How does a small helical protein grip a surface where short strands offer nonpolar patches and the surrounding loops present charges, polar side chains and exposed backbone? It has to cover the first while replacing the hydrogen bonds that water supplies to the second. That is the problem posed by this site on the Slr0195 protein from Cyanophyceae, and the binder here is a 93-residue minibinder with three helices.

The target sequence, possibly one domain of the protein: MDTLSPRLYLQTFTNLLKRFLTWAGLLLLLGGCGYPRYLSLSFDRSGRGVNSASEEIFPQVTYPFLVFTSDRNGTQGIYLYNLQNNRLETLPRLNALDQVASHPTITEDGRYIVFALSRQGKTDIVLYDRQTEQKRNLTADLAADTRNPVINANGDRIAFEVAQDGQWDIMVMDAQGKIITTP

The starting binder, which is the first lead: DDDWRNRRLNRSERAEAEYDLRALLRRAEYFLELARRSRGRDRRRYLRDFEIVYDNIRAEYDYKFRDGRIAPDLRRAYRDAQRDYRRVRRERQ

Predicted structure:
């Protein structure tokens, strides 16, 4: 009675091992090597109007200007829409990846946009001048959180809330950051 | 000198801080996705952008959520971002 040869057992074992390693390799490839999705949220770079597939919040209007907050470009930022010509206006260098911007207001002539900016765990009030395309952090030297900025129609007064002594108080500045009224 | 950072946030303030943290986490995920689809110099640039965003995420978390009161999905997302940050740092070496 002939017994099975050792070469047949070895060949069968190597074939099974090859199939297992191939299948395990395929499973590793299917498991991917990418990064986890934190919130499983998408972004939308195609938004050209007021509304998009992203969220649009904190609007303020001074005809023809509508400013608002949106995360449509993968970053939460400030956007300006012109209601007269139905176009988004560009805001060069206003939005940045290391900051979260929200709560915009705009002057009647559309020159100044004031907004809240959170960076490094501190919320500041920032003025953007559309003529110079420059930002000024009005509260950079203030050791307090700030929020809810408003600029008047002429752009000569900016009011906001400041967290001091366990409460929120009002502070008023001019467009150069000179304090007009303190709590 | 950082006593103002130690104050305990009320419900409204915490909701705003959570909103900001969600925005930062979406931004970090965006750059990781771009990096996954890229190679070479473009991939390295997107991973660097991810690191910049992550530093802000850490600061927001450390300063505004130090009392541990945070939405569970945000805490989970932050731990995932920490893990990815360590991986990105090793790749950059």
């Amino acid at each position: 009675m002939d017994t099975l040869s050792p070469r047949l057992y070895l060949q069968t074992f190597t074939n099974l091992l090859k199939r297992f390693l191939t299948w395990a390799g395929l499973l590793l490839l299917l498991g991917g090597c990418g990064y986890p999705r934190y919130l499983s949220l998408s972004f939308d770079r195609s938004g050209r109007g007021v509304n998009s597939a992203s969220e649009e919040i904190f609007p303020q209007v001074t005809y023809p200007f509508l400013v608002f907050t949106s995360d449509r470009n993968g970053t939460q930022g400030i956007y300006l829409y012109n209601l007269q010509n139905n176009r988004l206006e560009t805001l060069p260098r206003l939005n940045a990846l290391d900051q979260v911007a929200s709560h915009p207001t705009i002057t009647e002539d559309g020159r100044y946009i004031v907004f809240a900016l959170s960076r490094q765990g501190k919320t500041d009030i920032v003025l953007y001048d559309r003529q110079t395309e420059q930002k000024r952090n009005l509260t950079a030297d203030l050791a307090a959180d700030t929020r809810n900025p408003v600029i008047n129609a002429n752009g000569d007064r900016i009011a906001f809330e400041v967290a001091q002594d366990g409460q929120w108080d009002i502070m008023v500045m001019d467009a150069q950051g000179k304090i007009i009224t303190t709590p | 000198d950082d006593d103002w950072r130690n104050r305990r946030l009320n419900r409204s303030e915490r909701a705003e801080a959570e909103y900001d943290l969600r925005a930062l986490l979406r931004r970090a995920e965006y750059f990781l996705e771009l990096a996954r689809r890229s190679r070479g110099r473009d991939r390295r640039r997107y991973l660097r952008d991810f690191e910049i965003v992550y530093d802000n995420i850490r600061a927001e978390y450390d300063y505004k959520f130090r009392d541990g009161r945070i939405a569970p999905d945000l805490r989970r997302a932050y731990r995932d971002a920490q893990r990815d940050y360590r991986r990105v740092r090793r790749e950059r070496q």

Every structure and effect here is predicted, and none rests on a binding measurement. Each mutant carries one mutation in the binder and is compared with the current lead, the best design up to that point.

What happens when p.Glu13Asp shortens an acidic side chain in helix 1?

The mutant underperforms badly in silico. Glu13 lies against the target's Trp168 and hydrogen-bonds to it, whereas with Asp13 the binder cannot be placed reliably. The charge is unchanged, so the likely problem is reach: aspartate is shorter by a methylene and offers the indole ring less surface.

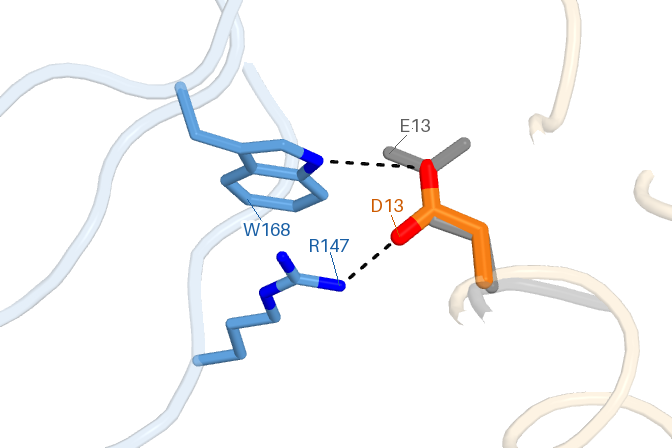
The p.Glu13Asp site with target Arg147 and Trp168; close-ups show the old side chain in gray, the new in orange and target residues in blue. Only one of the repeated predictions is pictured each time, with dashes for its possible hydrogen bonds; some don't hold up in repeat predictions, and the text doesn't count them.

What does the charge reversal p.Arg45Glu do in helix 2?

Predicted binding is much stronger, and this mutant becomes the current lead. Neither side chain keeps up a contact with the target. Elsewhere, binder Asp20 settles against target Ser118 and binder Tyr30 against Thr75, while binder Lys64 trades hydrogen bonds to Ser118 and Thr123 for a salt bridge with Asp145. The benefit appears indirect, perhaps through the charge balance of this arginine-rich binder.

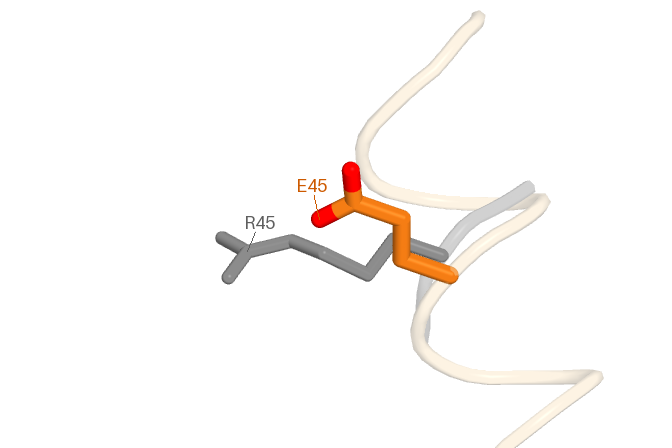
The p.Arg45Glu site, with no target residue near enough to draw.

How does p.Tyr30Asn in helix 1 fare?

The modelled interface deteriorates sharply. Tyr30 covers the target's Phe43, Gly74 and Thr75, but Asn30 finds no lasting partner. The binder moves, and although its Arg7 and Arg27 gain contacts, Asp20 leaves target Ser118 and Ala23 leaves Val100. A small, strongly polar amide is probably a poor cover for this patch.

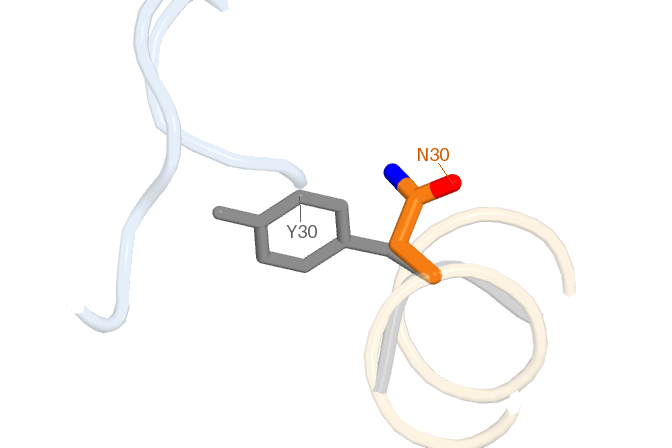
The p.Tyr30Asn site, with the old binder overlaid on the new pose and no target residue close enough to show.

What follows from p.Glu33Met, further along helix 1?

Predicted binding is essentially unchanged, so the current lead stays. Glu33 has no regular partner on the target, and Met33 only grazes Tyr35. Binder Tyr30 also exchanges target Thr75 for Asn73. A nonpolar side chain seems to offer little where it is scarcely buried.

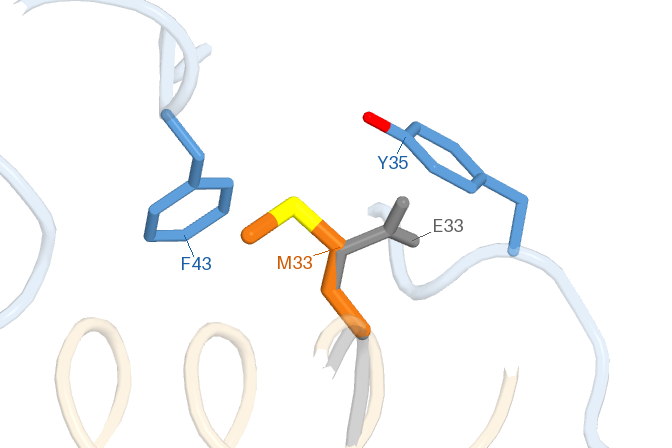
The p.Glu33Met site with target Tyr35 and Phe43, the old binder overlaid on the new pose.

What is the effect of p.Asp20Tyr, in the middle of helix 1?

This mutant outperforms the current lead in silico and replaces it, keeping Glu45. Asp20 touches the target's Val100 and Ser118 and hydrogen-bonds to the latter. Tyr20 rests against both, extends to Thr123 and makes its hydrogen bond to Ser102. Tyrosine plausibly suits these strands because its ring covers nonpolar surface, its hydroxyl can pair with a serine, and no charge has to shed water.

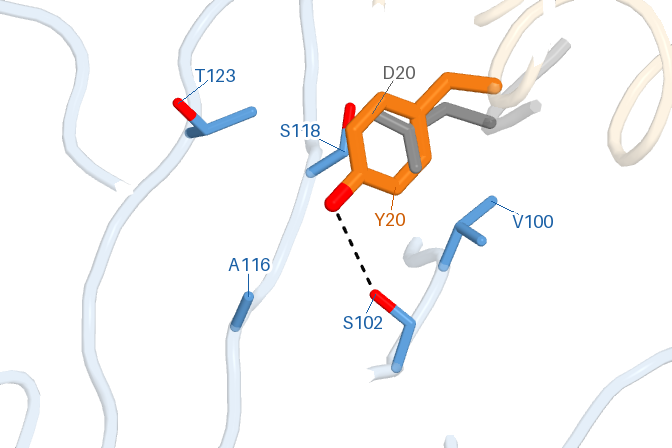
The p.Asp20Tyr site among target Val100, Ser102, Ala116, Ser118 and Thr123.

How does the design respond to p.Tyr30Val?

The modelled interface holds level, and the mutation is not kept. Where Tyr30 now meets the target's Gly74 and Thr75, Val30 meets Phe43 and Gly74. The binder repositions, with its Ser12 replacing Glu13 as the hydrogen-bond partner of target Trp168. Unlike asparagine, valine preserves contact with the patch, so a ring seems dispensable.

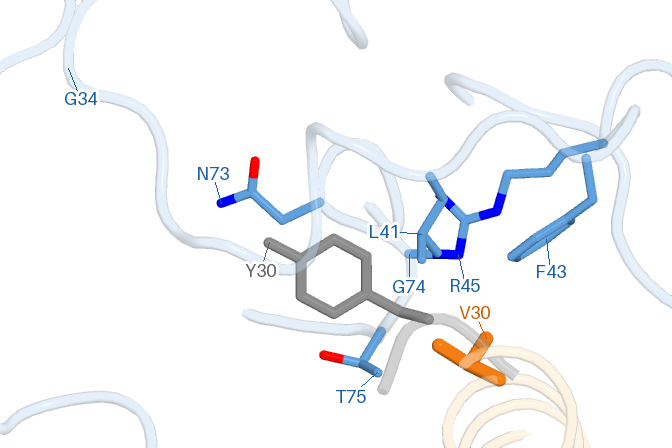
The p.Tyr30Val site with nearby target residues, including Phe43, Gly74 and Thr75.

What comes of p.Glu60Ile in helix 2?

Predicted binding is far weaker, and no trustworthy complex emerges. Glu60 only brushes the target's Ser118 and Gly121, too little to explain such a loss. Possibly a branched, nonpolar side chain sits poorly beside these polar groups, or the acid helps to position the binder's nearby Lys64.

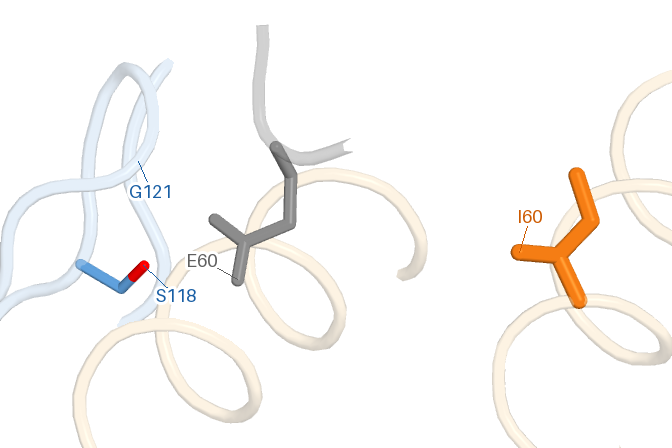
The p.Glu60Ile site with target Ser118 and Gly121, the mutant overlaid on the earlier pose.

What does p.Phe31Met change in helix 1?

In silico, the mutant ties with the current lead. Phe31 leans on the target's Leu97, while Met31 makes only glancing contact with Leu97 and Thr75. The binder's Arg27, Ile52 and Val53 also surround this leucine in the lead, which may be why a more flexible nonpolar residue is tolerated.

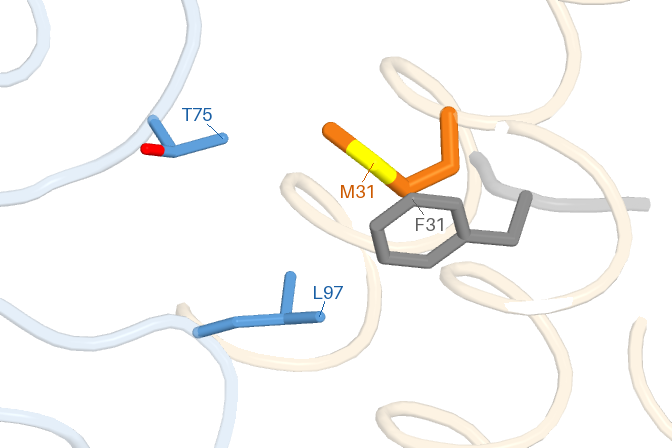
The p.Phe31Met site beside target Thr75 and Leu97.

How does p.Arg83Tyr in helix 3 turn out?

Predicted binding stays about where it is. Neither Arg83 nor Tyr83 engages the target consistently, so the new ring presumably has nothing to bury itself against.

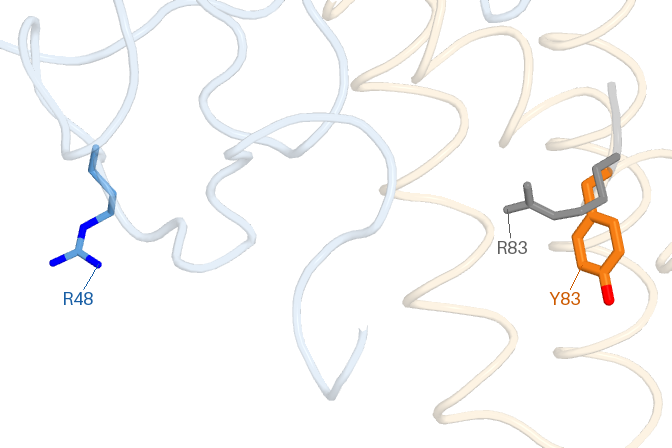
The p.Arg83Tyr site with target Arg48.

What happens with p.Tyr20Arg?

The current lead outperforms this mutant by a wide margin in silico. Arg20 still touches the target's Val100 and forms a hydrogen bond to Ser118, but gives up tyrosine's contact with Thr123 and its bond to Ser102. Contacts gained by binder Tyr19, Arg27 and Glu29 do not compensate. With tyrosine ahead of both aspartate and arginine, this uncharged patch appears to prefer a neutral ring.

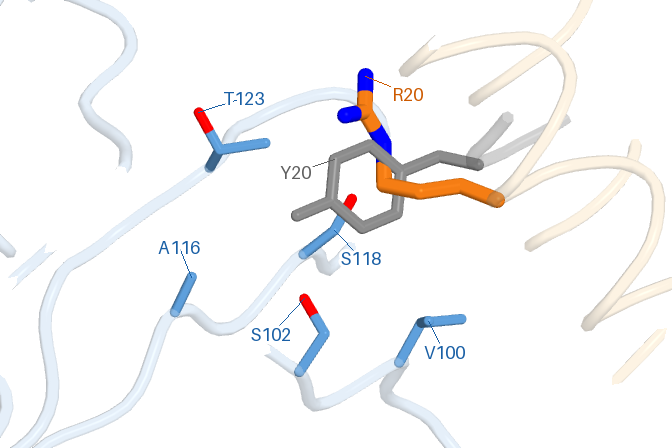
The p.Tyr20Arg site among target Val100, Ser102, Ala116, Ser118 and Thr123.

What results from p.Asp73Glu in helix 3?

The modelled interface neither improves nor deteriorates appreciably. Asp73 has no settled contact, and the longer Glu73 just skims the target's Leu39. Side-chain length seems unimportant this far out on the periphery.

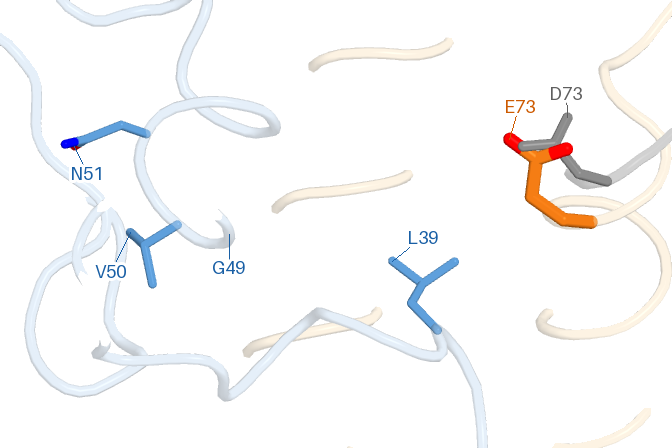
The p.Asp73Glu site with target Leu39, Gly49, Val50 and Asn51.

Where does p.Lys64Ser, in helix 2, leave the design?

It underperforms severely in silico. Lys64 lies along the target's Gly121 and forms a salt bridge with Asp145, while the Ser64 mutant has no dependable docking position. Serine lacks both the length and the charge, and either could account for the loss.

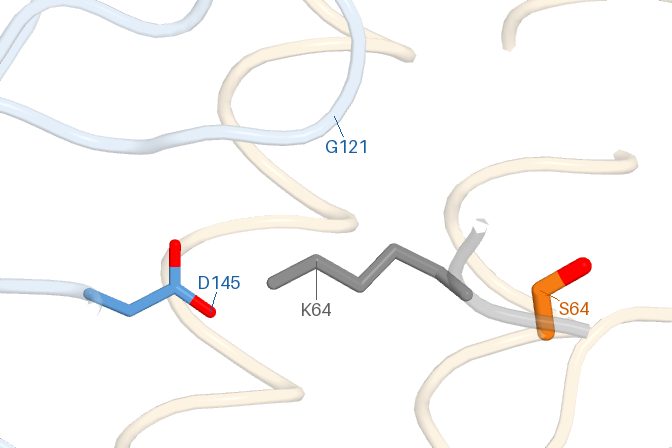
The p.Lys64Ser site with target Gly121 and Asp145, the mutant overlaid on the earlier pose.

What about p.Tyr30His?

Predicted binding is comparable to that of the current lead. The binder sits somewhat differently, yet His30 covers the target's Gly74 and Thr75 as Tyr30 does. Some polarity is apparently acceptable here, provided the side chain still lies against the loop.

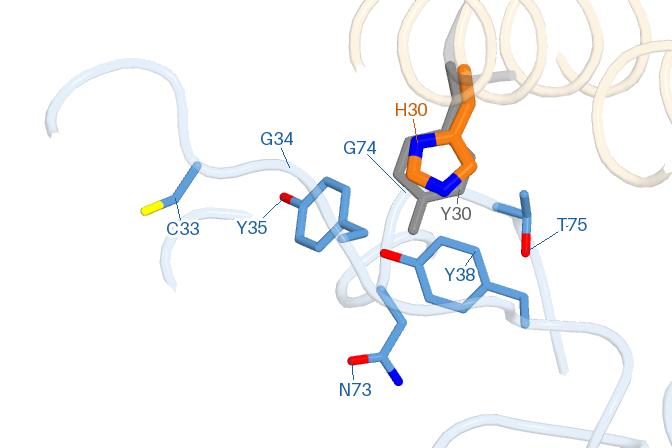
The p.Tyr30His site with nearby target residues, including Asn73, Gly74 and Thr75.

And what does p.Tyr30Phe do by removing the hydroxyl?

The two designs perform alike in silico, so Tyr30 remains. Phe30 keeps the target's Gly74 and Thr75 and adds Phe43 and Asn73, while binder Lys64 lifts away from Gly121. The hydroxyl appears unnecessary, and the broader coverage brings no clear gain.

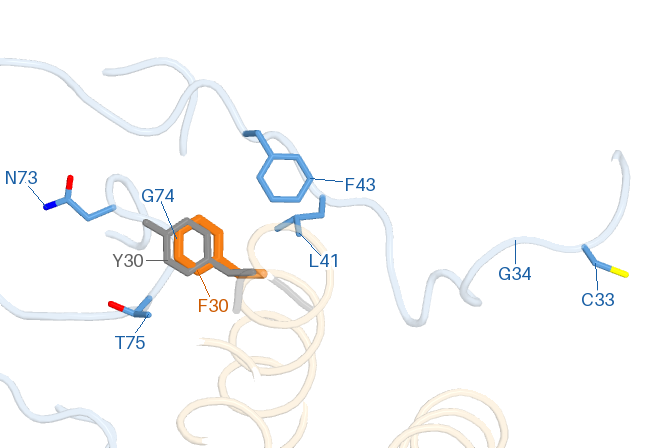
The p.Tyr30Phe site with nearby target residues, including Phe43, Asn73, Gly74 and Thr75.

What is the consequence of p.Trp4Gly, in the binder's N-terminal loop?

Predicted binding is weaker. Trp4 spreads across the target's Lys122, Ala143, Ala144 and Asp145, and Gly4 retains none of these contacts. The salt bridge from binder Arg7 to Asp145 disappears too. The indole probably anchors a loop that glycine leaves more mobile. The Glu13 hydrogen bond to target Trp168 is also lost, but that happens without penalty in the Val30 and Phe30 mutants.

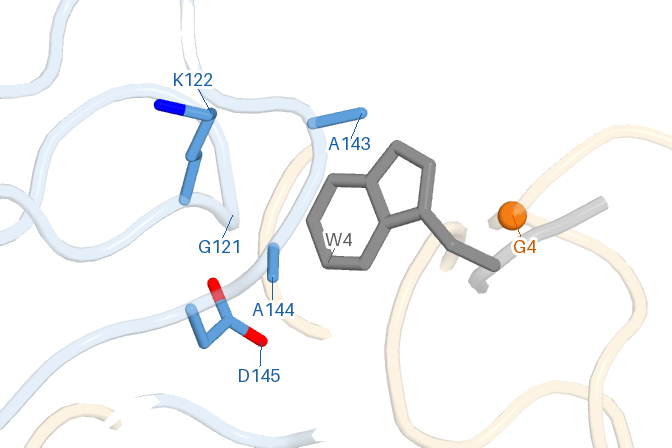
The p.Trp4Gly site with target Gly121, Lys122, Ala143, Ala144 and Asp145.

How does p.Arg26Ile in helix 1 compare?

The modelled interface is about as good as before, and the current lead stands. Arg26 touches the target's Phe43 and forms a salt bridge with Asp71, whereas Ile26 rests against Leu39. The new nonpolar contact may offset the lost ion pair, or that pair may contribute little.

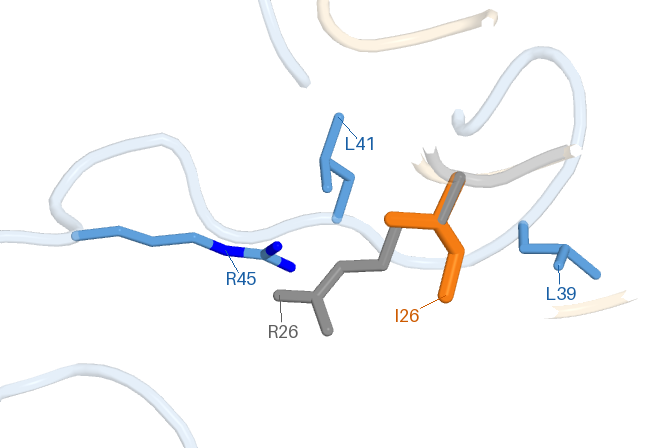
The p.Arg26Ile site with target Leu39, Leu41 and Arg45, the old binder overlaid on the new pose.

What does p.Arg22Tyr bring to helix 1?

No clear difference appears in predicted binding. Arg22 has no persistent partner in the current lead, while Tyr22 meets the target's Trp23 in an altered pose. That tryptophan lies outside the main site, and reaching it does not earn the mutation a place.

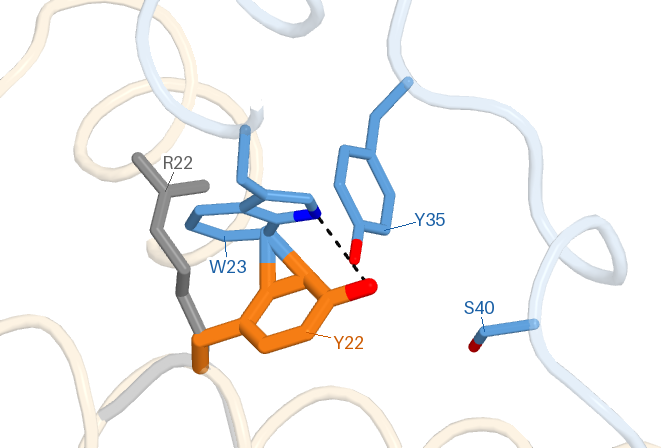
The p.Arg22Tyr site with target Trp23, Tyr35 and Ser40, the old binder overlaid on the new pose.

What happens when p.Arg27Glu reverses a charge in helix 1?

The modelled interface deteriorates drastically. Arg27 lies against the target's Thr75 and Leu97 and hydrogen-bonds to the backbone of Gln76, Leu97 and Gln99. With Glu27, no credible arrangement is found. Arginine can donate hydrogen bonds to backbone carbonyls, whereas glutamate is shorter, only accepts, and would bring its charge near target Asp98, all of which probably count against it.

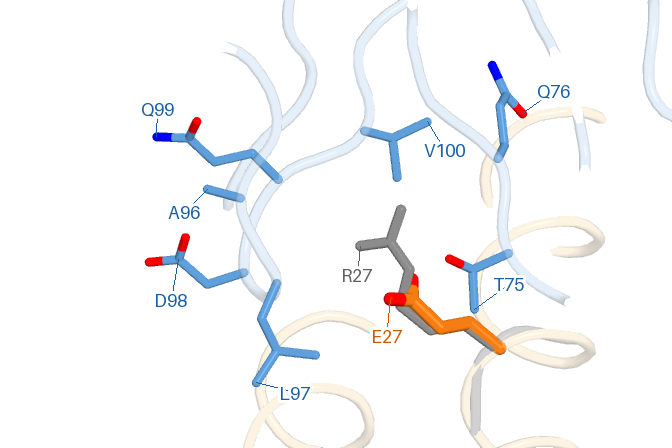
The p.Arg27Glu site with target Thr75, Gln76 and Ala96 through Val100, the mutant overlaid on the earlier pose.

Which design is best overall?

The one carrying p.Arg45Glu and p.Asp20Tyr, which far outperforms the starting binder in silico and has a confidently modelled interface.

Its sequence: DDDWRNRRLNRSERAEAEYYLRALLRRAEYFLELARRSRGRDRREYLRDFEIVYDNIRAEYDYKFRDGRIAPDLRRAYRDAQRDYRRVRRERQ

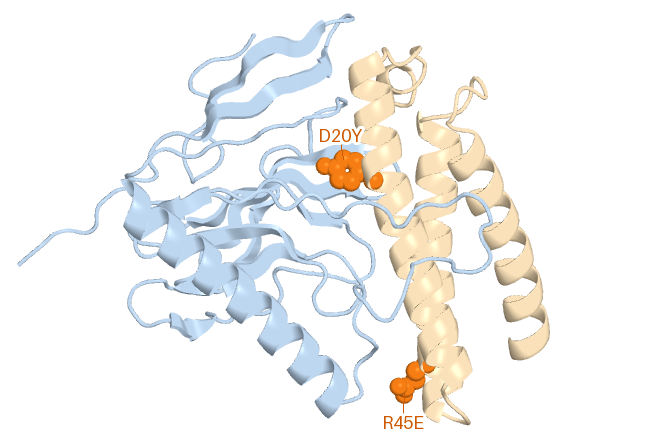
The final complex, with the target in pale blue, the binder in pale orange and the side chains changed from the start as orange spheres.

What does this target want from a binder?

The predictions favor a neutral aromatic at binder position 20, with tyrosine covering target Val100, Ser118 and Thr123 and bonding to Ser102. They favor a long hydrogen-bond donor, Arg27, for the backbone around target Gln76 and Leu97, and a long basic residue, Lys64, for Asp145. Toward the binder's N-terminus, they favor the large ring of Trp4 against target Lys122 and Ala143 to Asp145, and the reach of Glu13 beside Trp168. Glutamate also beats arginine at binder position 45 and isoleucine at 60, although direct contacts explain neither preference.

There is more freedom at binder position 30, where tyrosine, phenylalanine, histidine and valine all cover the target's Gly74 loop, and the changes tried at 22, 26, 31, 33, 73 and 83 make little difference. The predictions argue against a charge at position 20, an acid at 27, asparagine at 30, and shorter side chains at 4, 13 and 64.